# Mutating a minibinder against an Acidithiobacillus cupin

The target is a cupin from Acidithiobacillus marinus.

Target sequence: MLAGLRVVKMLLSHTVRFCEKIQVRRSPDQVIGGASHPYLLRWFLLPKNRYFNVYLHVFLRSDDDRAMHDHPWHNMSYLVHGAYIEHRQSIGGLDSDQLQRPGSIVFRKATQAHRIELIDDAPCTSLFFTGPKIREWGFYTPQGWVHWRDFLDNPNA

Starting binder: MANDYSQAEVARRLLEDMPNISPEQRRNLVFLAESGGEEPPPPFRRRRIRVLTRAQAARFDSGEL

Predicted structure:
Amino acid sequence: MLAGLRVVKMLLSHTVRFCEKIQVRRSPDQVIGGASHPYLLRWFLLPKNRYFNVYLHVFLRSDDDRAMHDHPWHNMSYLVHGAYIEHRQSIGGLDSDQLQRPGSIVFRKATQAHRIELIDDAPCTSLFFTGPKIREWGFYTPQGWVHWRDFLDNPNA
Amino acid sequence: MANDYSQAEVARRLLEDMPNISPEQRRNLVFLAESGGEEPPPPFRRRRIRVLTRAQAARFDSGEL
């Protein structure tokens, strides 16, 4: 147990330095959420492709609390800095809230609905890994699942 | 895609919102914000920053952009 804890701390320490180096060396490739109130900063760590992508993310704001969302691909997050609450919706089960801290690794099937809530609105840094697109994705509303195009193109909710 | 914000506007927002700006990156962002996007001196070329709405980012994630 102590040796395993040491490895986890060493991996986190190395990853923190790697992410800081990226941020220092270049601006984000994408600023998501518009220029007035950006929500997510993204760096591409591999050339964008159809099979496997790796992003560095800085969350500046929480996900919209009106609806959880799923994804077009299986995905994994490695939280590097900051903390957040991940709200998850279980298939056939109860919703759950999970505090995630630096060092947390979370794999999600594409169908997993969730949303991220920042602690005290403090920014979080994570590495985000995606597989290939395997489905259409969207948001879970009181009226049911809504395709992302319909949900995001209709701001009256 | 066709509605890019100016690089100066993006730089000003990043100066306010990025948590870990190095002194070098701060200088570059301040220059960009104040110069209106004039070309910085060599050898450091800035990468183009794409500003996306949430819907545009969703199109990207869906392989449509």

All structures here are computed models of the complex, and every binding outcome is a prediction drawn from them rather than a measurement.

## The paired strand and the surrounding helices

The first trial combines p.Arg50Met and p.Leu52His in the binder's strand. Arg50 makes backbone hydrogen bonds with target Asp29 and Val31, while Leu52 makes them with target Val31, Gly33 and Gly34 and rests against Gln30. The predicted outcome for target engagement is a loss. The backbone pairing survives, Met50 touches target Gln30 and Phe44, and His52 hydrogen bonds to that glutamine, but binder Asp61 loses a backbone hydrogen bond to target Trp73. The new contacts may not repay the cost of partly burying a polar histidine.

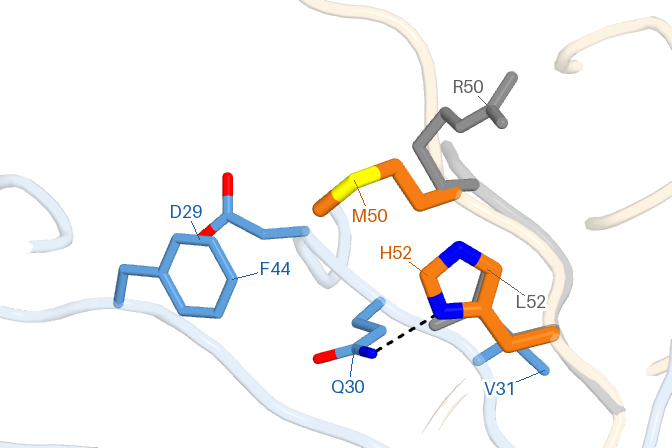
The p.Arg50Met and p.Leu52His sites, with old side chains gray, new ones orange, and target Asp29, Gln30, Val31 and Phe44 blue. Dashes in these pictures mark polar contacts in a single prediction; the text goes by what most predictions agree on, which may be fewer bonds.

In the binder's third helix, p.Ala55Val and p.Ala58Leu enlarge two alanines. Ala55 grazes target Trp148, Leu152 and Asp153, and Ala58 sits against target Trp137 and Trp148. Once these mutations are made, the modelled interaction is severely undermined. No reliable bound arrangement emerges, possibly because leucine cannot fit against the two tryptophans, though valine's poor helix propensity could contribute.

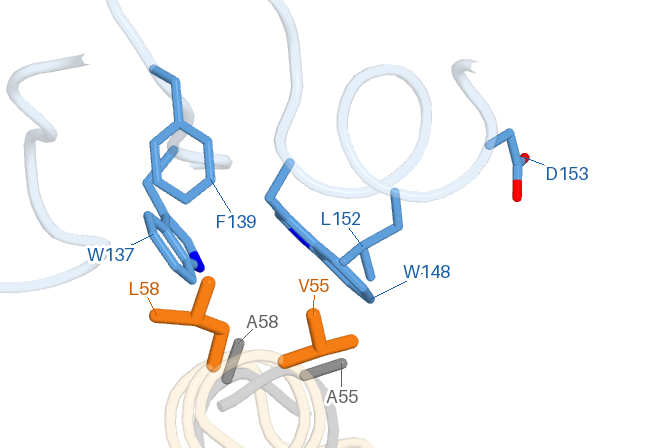
The p.Ala55Val and p.Ala58Leu sites with target Trp137, Trp148, Leu152 and Asp153.

Next come p.Asp17Leu, at a first-helix residue touching target Leu60, and p.Ala55Glu, at the same lightly engaged alanine. Together they are predicted to make a tighter binder, which replaces the starting design as the running best. Leu17 now meets target Pro38, Glu55 rests on target Leu152, and binder Leu52 adds contact with target Ile32. Leucine may suit its nonpolar neighbourhood better than aspartate, and glutamate offers reach while favoring a helix, but their contributions cannot be separated.

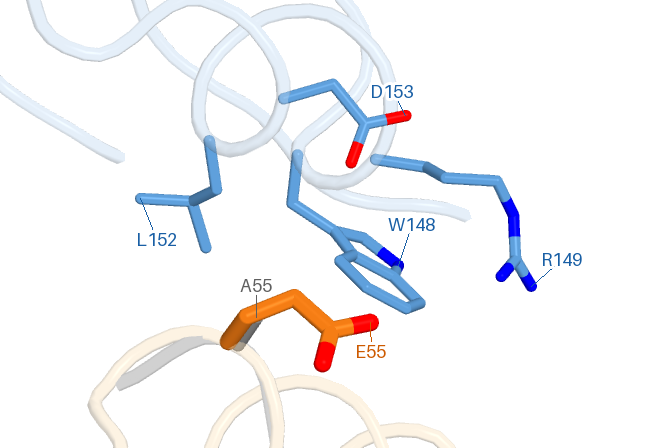
The p.Ala55Glu site with target Trp148, Arg149, Leu152 and Asp153.

The following trial pairs p.Ala2Asn with p.Asp61Arg. Binder Ala2 has no lasting contact, whereas third-helix Asp61 forms a salt bridge with target Arg42 and touches target Trp73. As a result of the pair, predicted affinity decreases. Arg61 lies against target Pro72, Trp73 and Trp137, but the salt bridge is gone, which probably outweighs the added packing.

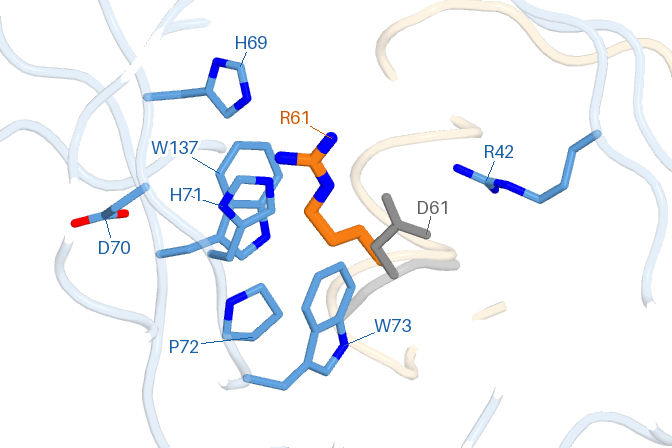
The p.Asp61Arg site with target Arg42, Pro72, Trp73 and Trp137.

Two binder loop mutations, p.Ala2Met and p.Ile49Lys, change that free alanine and an isoleucine resting on target Ser27. Compared with the running best, they produce looser computed binding. Neither new residue holds a contact, and the first helix loses several of its own. Isoleucine's compact, branched side chain may steady the approach to the strand better than a flexible lysine.

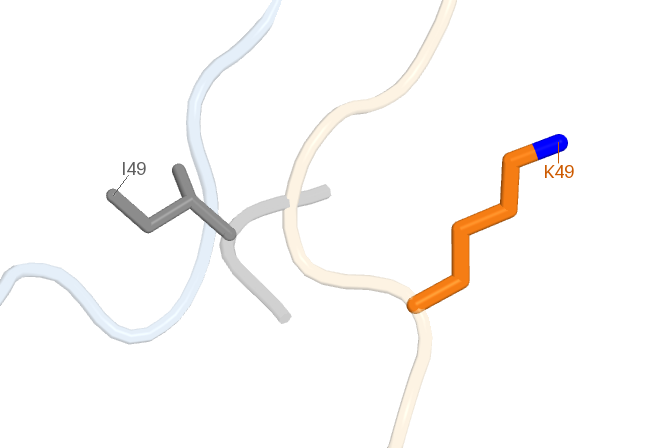
The p.Ile49Lys site, with the old binder overlaid on the new pose and no target residue close enough to draw.

With p.Leu52Arg and p.Phe60Met, two hydrophobic binder residues change. Leu52's side chain touches target Gln30 and Ile32, and third-helix Phe60 lies against target Gln30, Phe44 and Lys48. This variant shows greatly reduced predicted binding. It cannot be placed on the target with confidence. Putting a charge beside target Ile32 and removing the aromatic ring are both plausible causes.

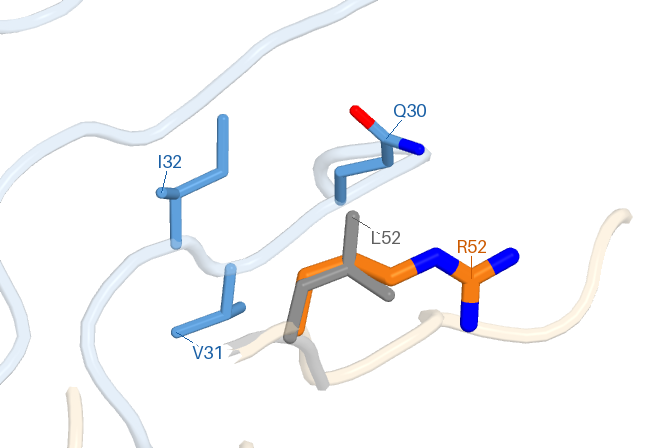
The p.Leu52Arg site with target Gln30, Val31 and Ile32.

The next pair is p.Leu29Val, at a second-helix residue that just brushes target Ser27, and p.Phe60Tyr, which adds a hydroxyl to the ring beside target Phe44. The expected outcome for engagement is a loss. Both new residues keep the old neighbours, while binder Val10 loses its packing and binder Ser22 loses backbone pairing with target Val24. The hydroxyl may be awkward to accommodate, but the local contacts do not explain the result.

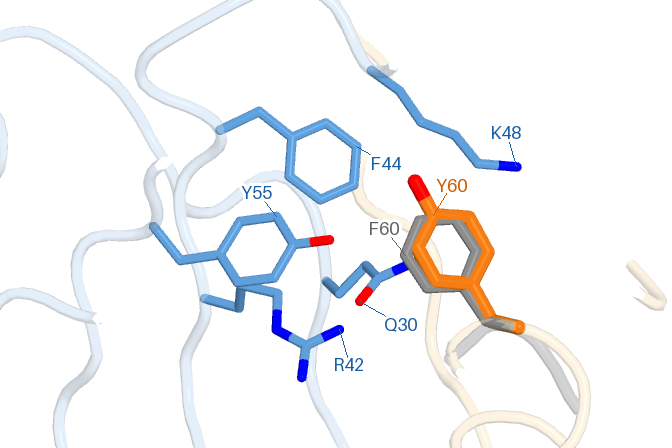
The p.Phe60Tyr site with target Gln30, Arg42, Phe44, Lys48 and Tyr55.

## The contact faces of the first and third helices

In the binder's first helix, p.Val10Met and p.Leu14Gly replace a valine touching target Val31 and Ala35 and a leucine touching target Pro28 and Leu41. Once both are made, the predicted interaction is much weaker. The binder shifts, and neither position keeps a stable contact. Glycine removes the hydrophobic side chain and tends to loosen helices, so it is a likely contributor.

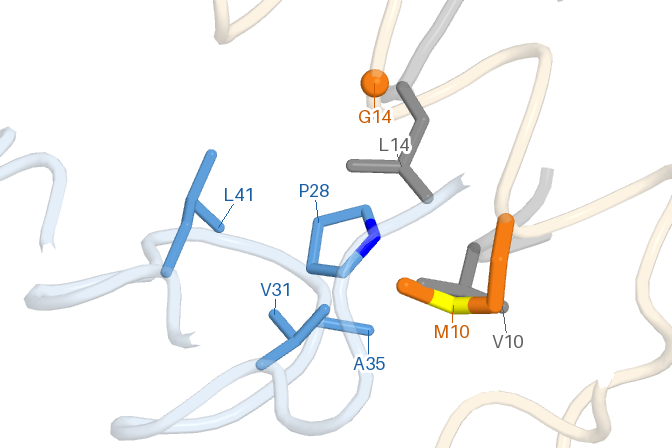
The p.Val10Met and p.Leu14Gly sites with target Pro28, Val31, Ala35 and Leu41.

Another trial joins p.Arg50Leu to p.Phe60Ser. In the running best, both old side chains touch target Gln30, and Phe60 also meets target Phe44 and Lys48. The mutations are expected to make a looser binder. Leu50 keeps only the backbone pairing, and Ser60 hydrogen bonds to target Gln30 and, through its backbone, target Lys48. These polar bonds appear to be a poor substitute for a broad aromatic surface.

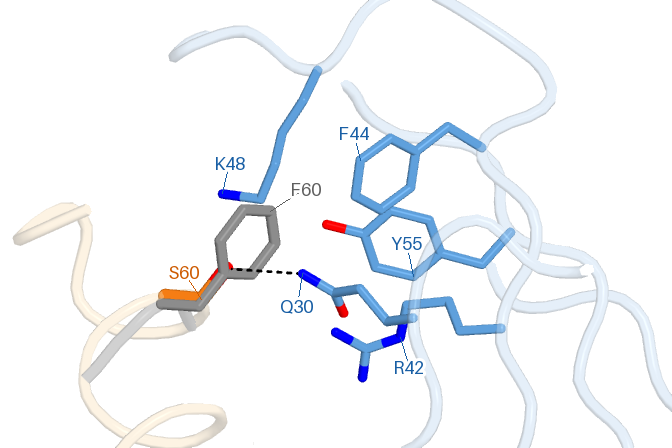
The p.Phe60Ser site with target Gln30, Phe44 and Lys48.

Then p.Leu14Glu and p.Ala57Pro alter the leucine on target Pro28 and Leu41 and a third-helix alanine on target Ile32. As a result, computed affinity falls sharply. There is no trustworthy pose to inspect, but a carboxylate on a nonpolar patch and a proline within a helix could each be disruptive.

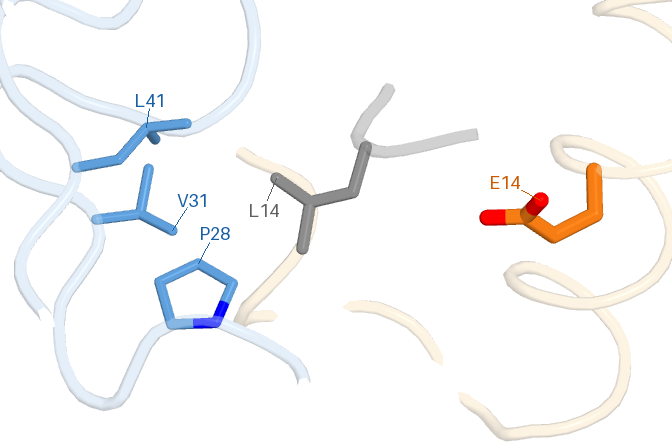
The p.Leu14Glu variant overlaid on the earlier pose, with target Pro28, Val31 and Leu41.

The same leucine changes in p.Leu14Phe, alongside p.Arg54Lys at a third-helix residue touching target Tyr39. Against the running best, the pair produces looser modelled binding. Phe14 keeps target Pro28 but trades Leu41 for Trp43, and the binder shifts, losing its Val10 contacts. Lys54 stays on target Tyr39, near the like-charged target Arg61. The larger ring may keep the first helix from seating as before.

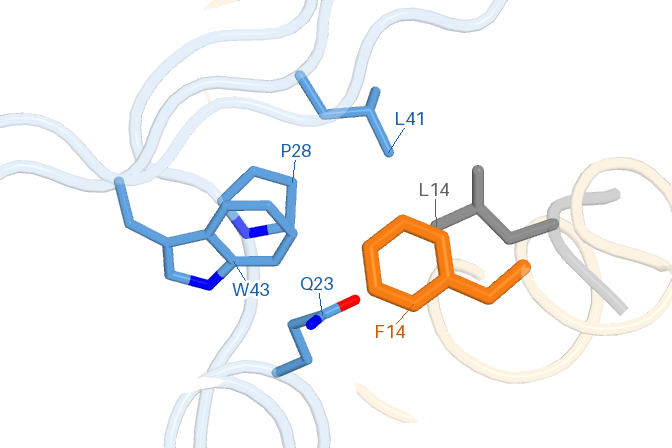
The p.Leu14Phe site with target Pro28, Leu41 and Trp43, the old binder overlaid on the new pose.

Near the binder's C-terminus, p.Asp61Glu and p.Glu64Phe change the salt bridge partners of target Arg42 and Arg149, respectively. The variant shows reduced predicted binding. Glu61 turns to target Lys48 and Tyr55, Phe64 finds no lasting partner, and binder Ser62 loses its hydrogen bonds to target Trp137 and Trp148. Reaching target Arg42 seems to depend on side-chain length as well as charge, though losing the other bridge may matter as much.

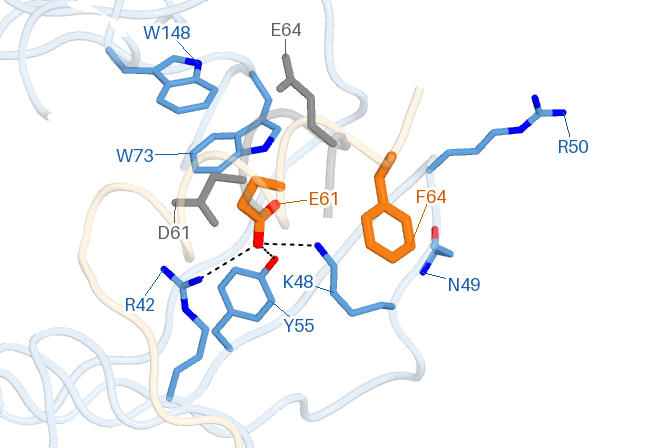
The p.Asp61Glu and p.Glu64Phe sites with target Arg42, Lys48, Tyr55, Trp73 and Trp148.

## The second helix, the loops and the tryptophan patch

Next are p.Gln7Glu and p.Gln25Leu. First-helix Gln7 has no consistent contact, while second-helix Gln25 lies along target Arg25 and Arg26 and hydrogen bonds to target Ser27. The predicted outcome for engagement is an improvement, and both mutations join the running best. Glu7 stays free, and Leu25 packs against all three target residues without the hydrogen bond. Leucine may fit their nonpolar portions better, although an indirect effect of Glu7 cannot be excluded.

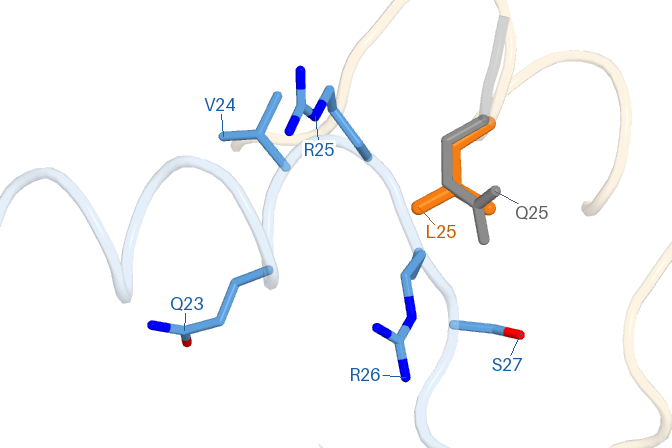
The p.Gln25Leu site with target Arg25, Arg26 and Ser27.

Two binder serines change in p.Ser22Pro and p.Ser62Ala. Loop residue Ser22 hydrogen bonds to the backbone of target Val24, and third-helix Ser62 bonds to target Trp137, Trp148 and Lys133. With both replaced, the computed interaction is badly undermined. The binder shifts, bringing Pro22 onto target Val58 and Pro123. Ala62 keeps its backbone bond to target Lys133 but no longer bonds to either tryptophan. Losing both hydroxyls, plus the backbone NH that proline lacks, probably weakens two separate anchors.

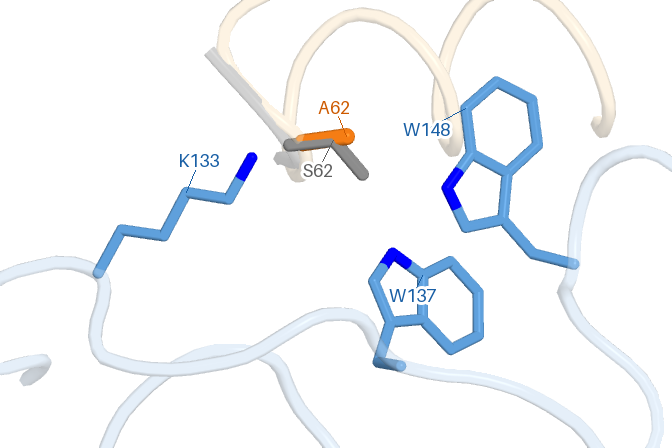
The p.Ser62Ala site with target Lys133, Trp137 and Trp148.

In the next trial, p.Ser22Pro again replaces the partner of target Val24, now with p.Glu24Phe at a second-helix position lacking a steady contact. The modelled result is a looser binder than the running best. Pro22 again moves to target Val58 and Pro123, while Phe24 touches target Glu20 and Val24. The repeated loss of hydrogen bonds points to proline as a liability. The smaller penalty could reflect either retaining binder Ser62 or adding Phe24.

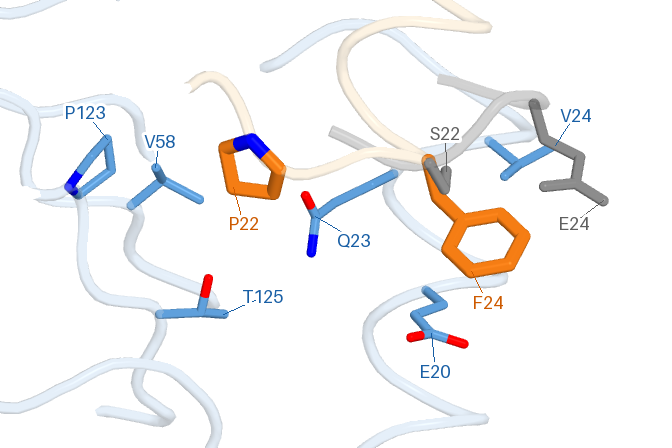
The p.Ser22Pro and p.Glu24Phe sites with target Glu20, Val24, Val58 and Pro123, the old binder overlaid on the new pose.

The mutations p.Val10Pro and p.Asn20Trp follow. In the running best, Val10 only skims target Val31 and Ala35, and loop residue Asn20 skims target Val24. Predicted affinity drops steeply as a result. Pro10 touches target Ala35 and Trp20 reaches target Pro123, while binder Arg54 leaves target Tyr39. Proline may distort the first helix, but the contacts alone do not account for so large a loss.

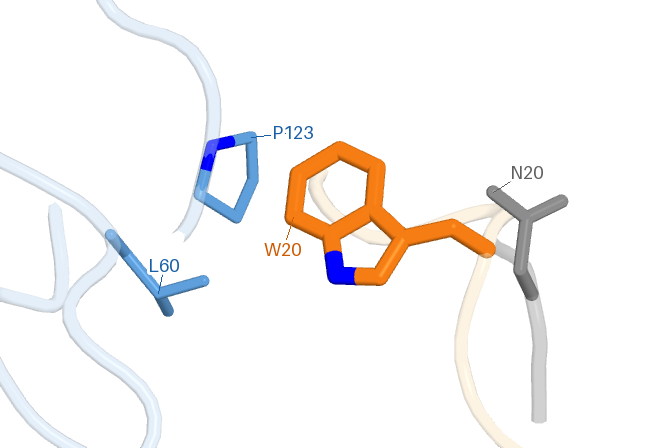
The p.Asn20Trp site with target Leu60 and Pro123, the old binder overlaid on the new pose.

With p.Leu52Pro and p.Ser62Asp, the changes fall on the strand residue paired with target Val31, Gly33 and Gly34 and the serine bonded to target Trp137 and Trp148. Compared with the running best, they produce far looser predicted binding. No dependable complex emerges. Proline cannot donate a backbone hydrogen bond and probably breaks the pairing, while aspartate may bury a charge against the tryptophans.

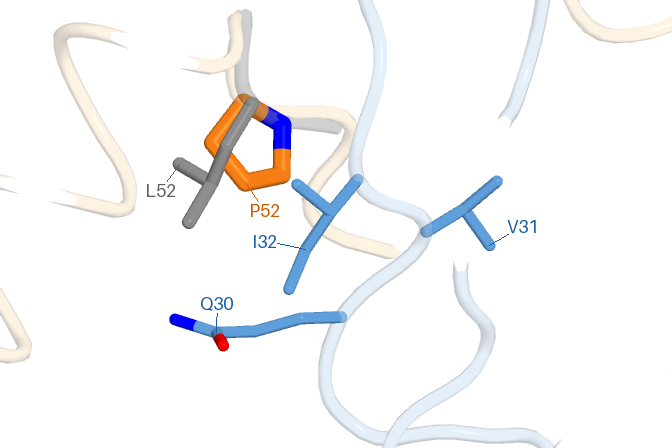
The p.Leu52Pro site with target Gln30, Val31 and Ile32.

Another pair, p.Phe31Tyr in the second helix and p.Pro40Asp in a loop, changes two binder residues with no persistent target contact. This variant shows greatly improved predicted binding and becomes the running best. Neither new residue engages the target. Instead, binder Asp4 gains packing on target Gly34 and hydrogen bonds to the backbone of target Ala35, while binder Arg13 and Val51 give up contacts with that loop. A change in the binder's own conformation may be responsible, but the contacts do not show how either mutation acts.

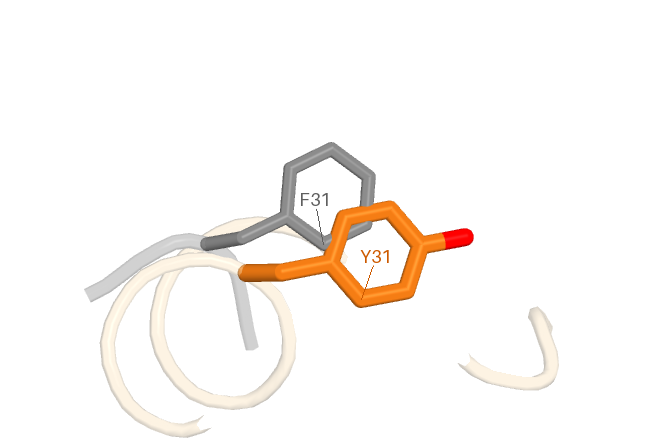
The p.Phe31Tyr site, with no target residue close enough to draw.

## The whole interface

The best design overall carries p.Gln7Glu, p.Asp17Leu, p.Gln25Leu, p.Phe31Tyr, p.Pro40Asp and p.Ala55Glu. Its interface is modelled with confidence, and it is predicted to bind far better than the starting design.

Final binder: MANDYSEAEVARRLLELMPNISPELRRNLVYLAESGGEEDPPPFRRRRIRVLTREQAARFDSGEL

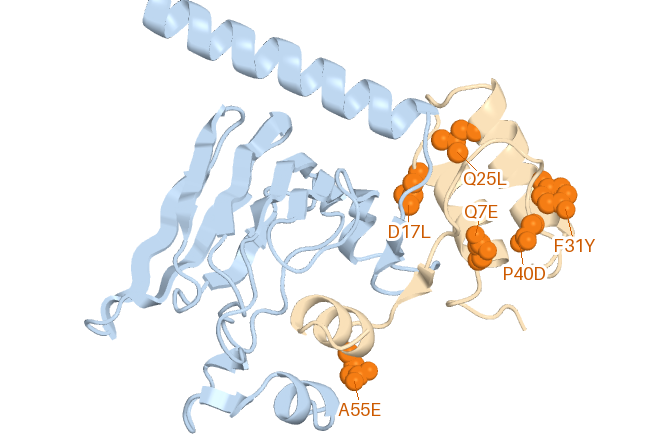
The final complex, with the target pale blue, the binder pale orange and side chains that differ from the start as orange spheres.

The predictions favor a binder whose strand pairs, through positions 50 and 52, with the target backbone at Asp29, Val31 and Gly33. Around it they favor medium-sized hydrophobic side chains: Leu52 against target Gln30 and Ile32, Ile49 against target Ser27, and Leu14 against target Pro28 and Leu41. Binder Ser22 adds hydrogen bonds to the backbone of target Val24.

In and just beyond the third helix, the preferred set is a small Ala58 and a hydrogen-bonding Ser62 at target Trp137 and Trp148, an unsubstituted Phe60 ring at target Phe44, and acidic Asp61 and Glu64 opposite target Arg42 and Arg149. Mutations come in pairs throughout, so each single-position preference is an inference.

The models disfavor proline in the contacting helices or at backbone-bonded positions, charge on the nonpolar patches, and added bulk at binder positions 14 and 58. The predicted gains come from changing peripheral or noncontacting residues while leaving these anchors in place.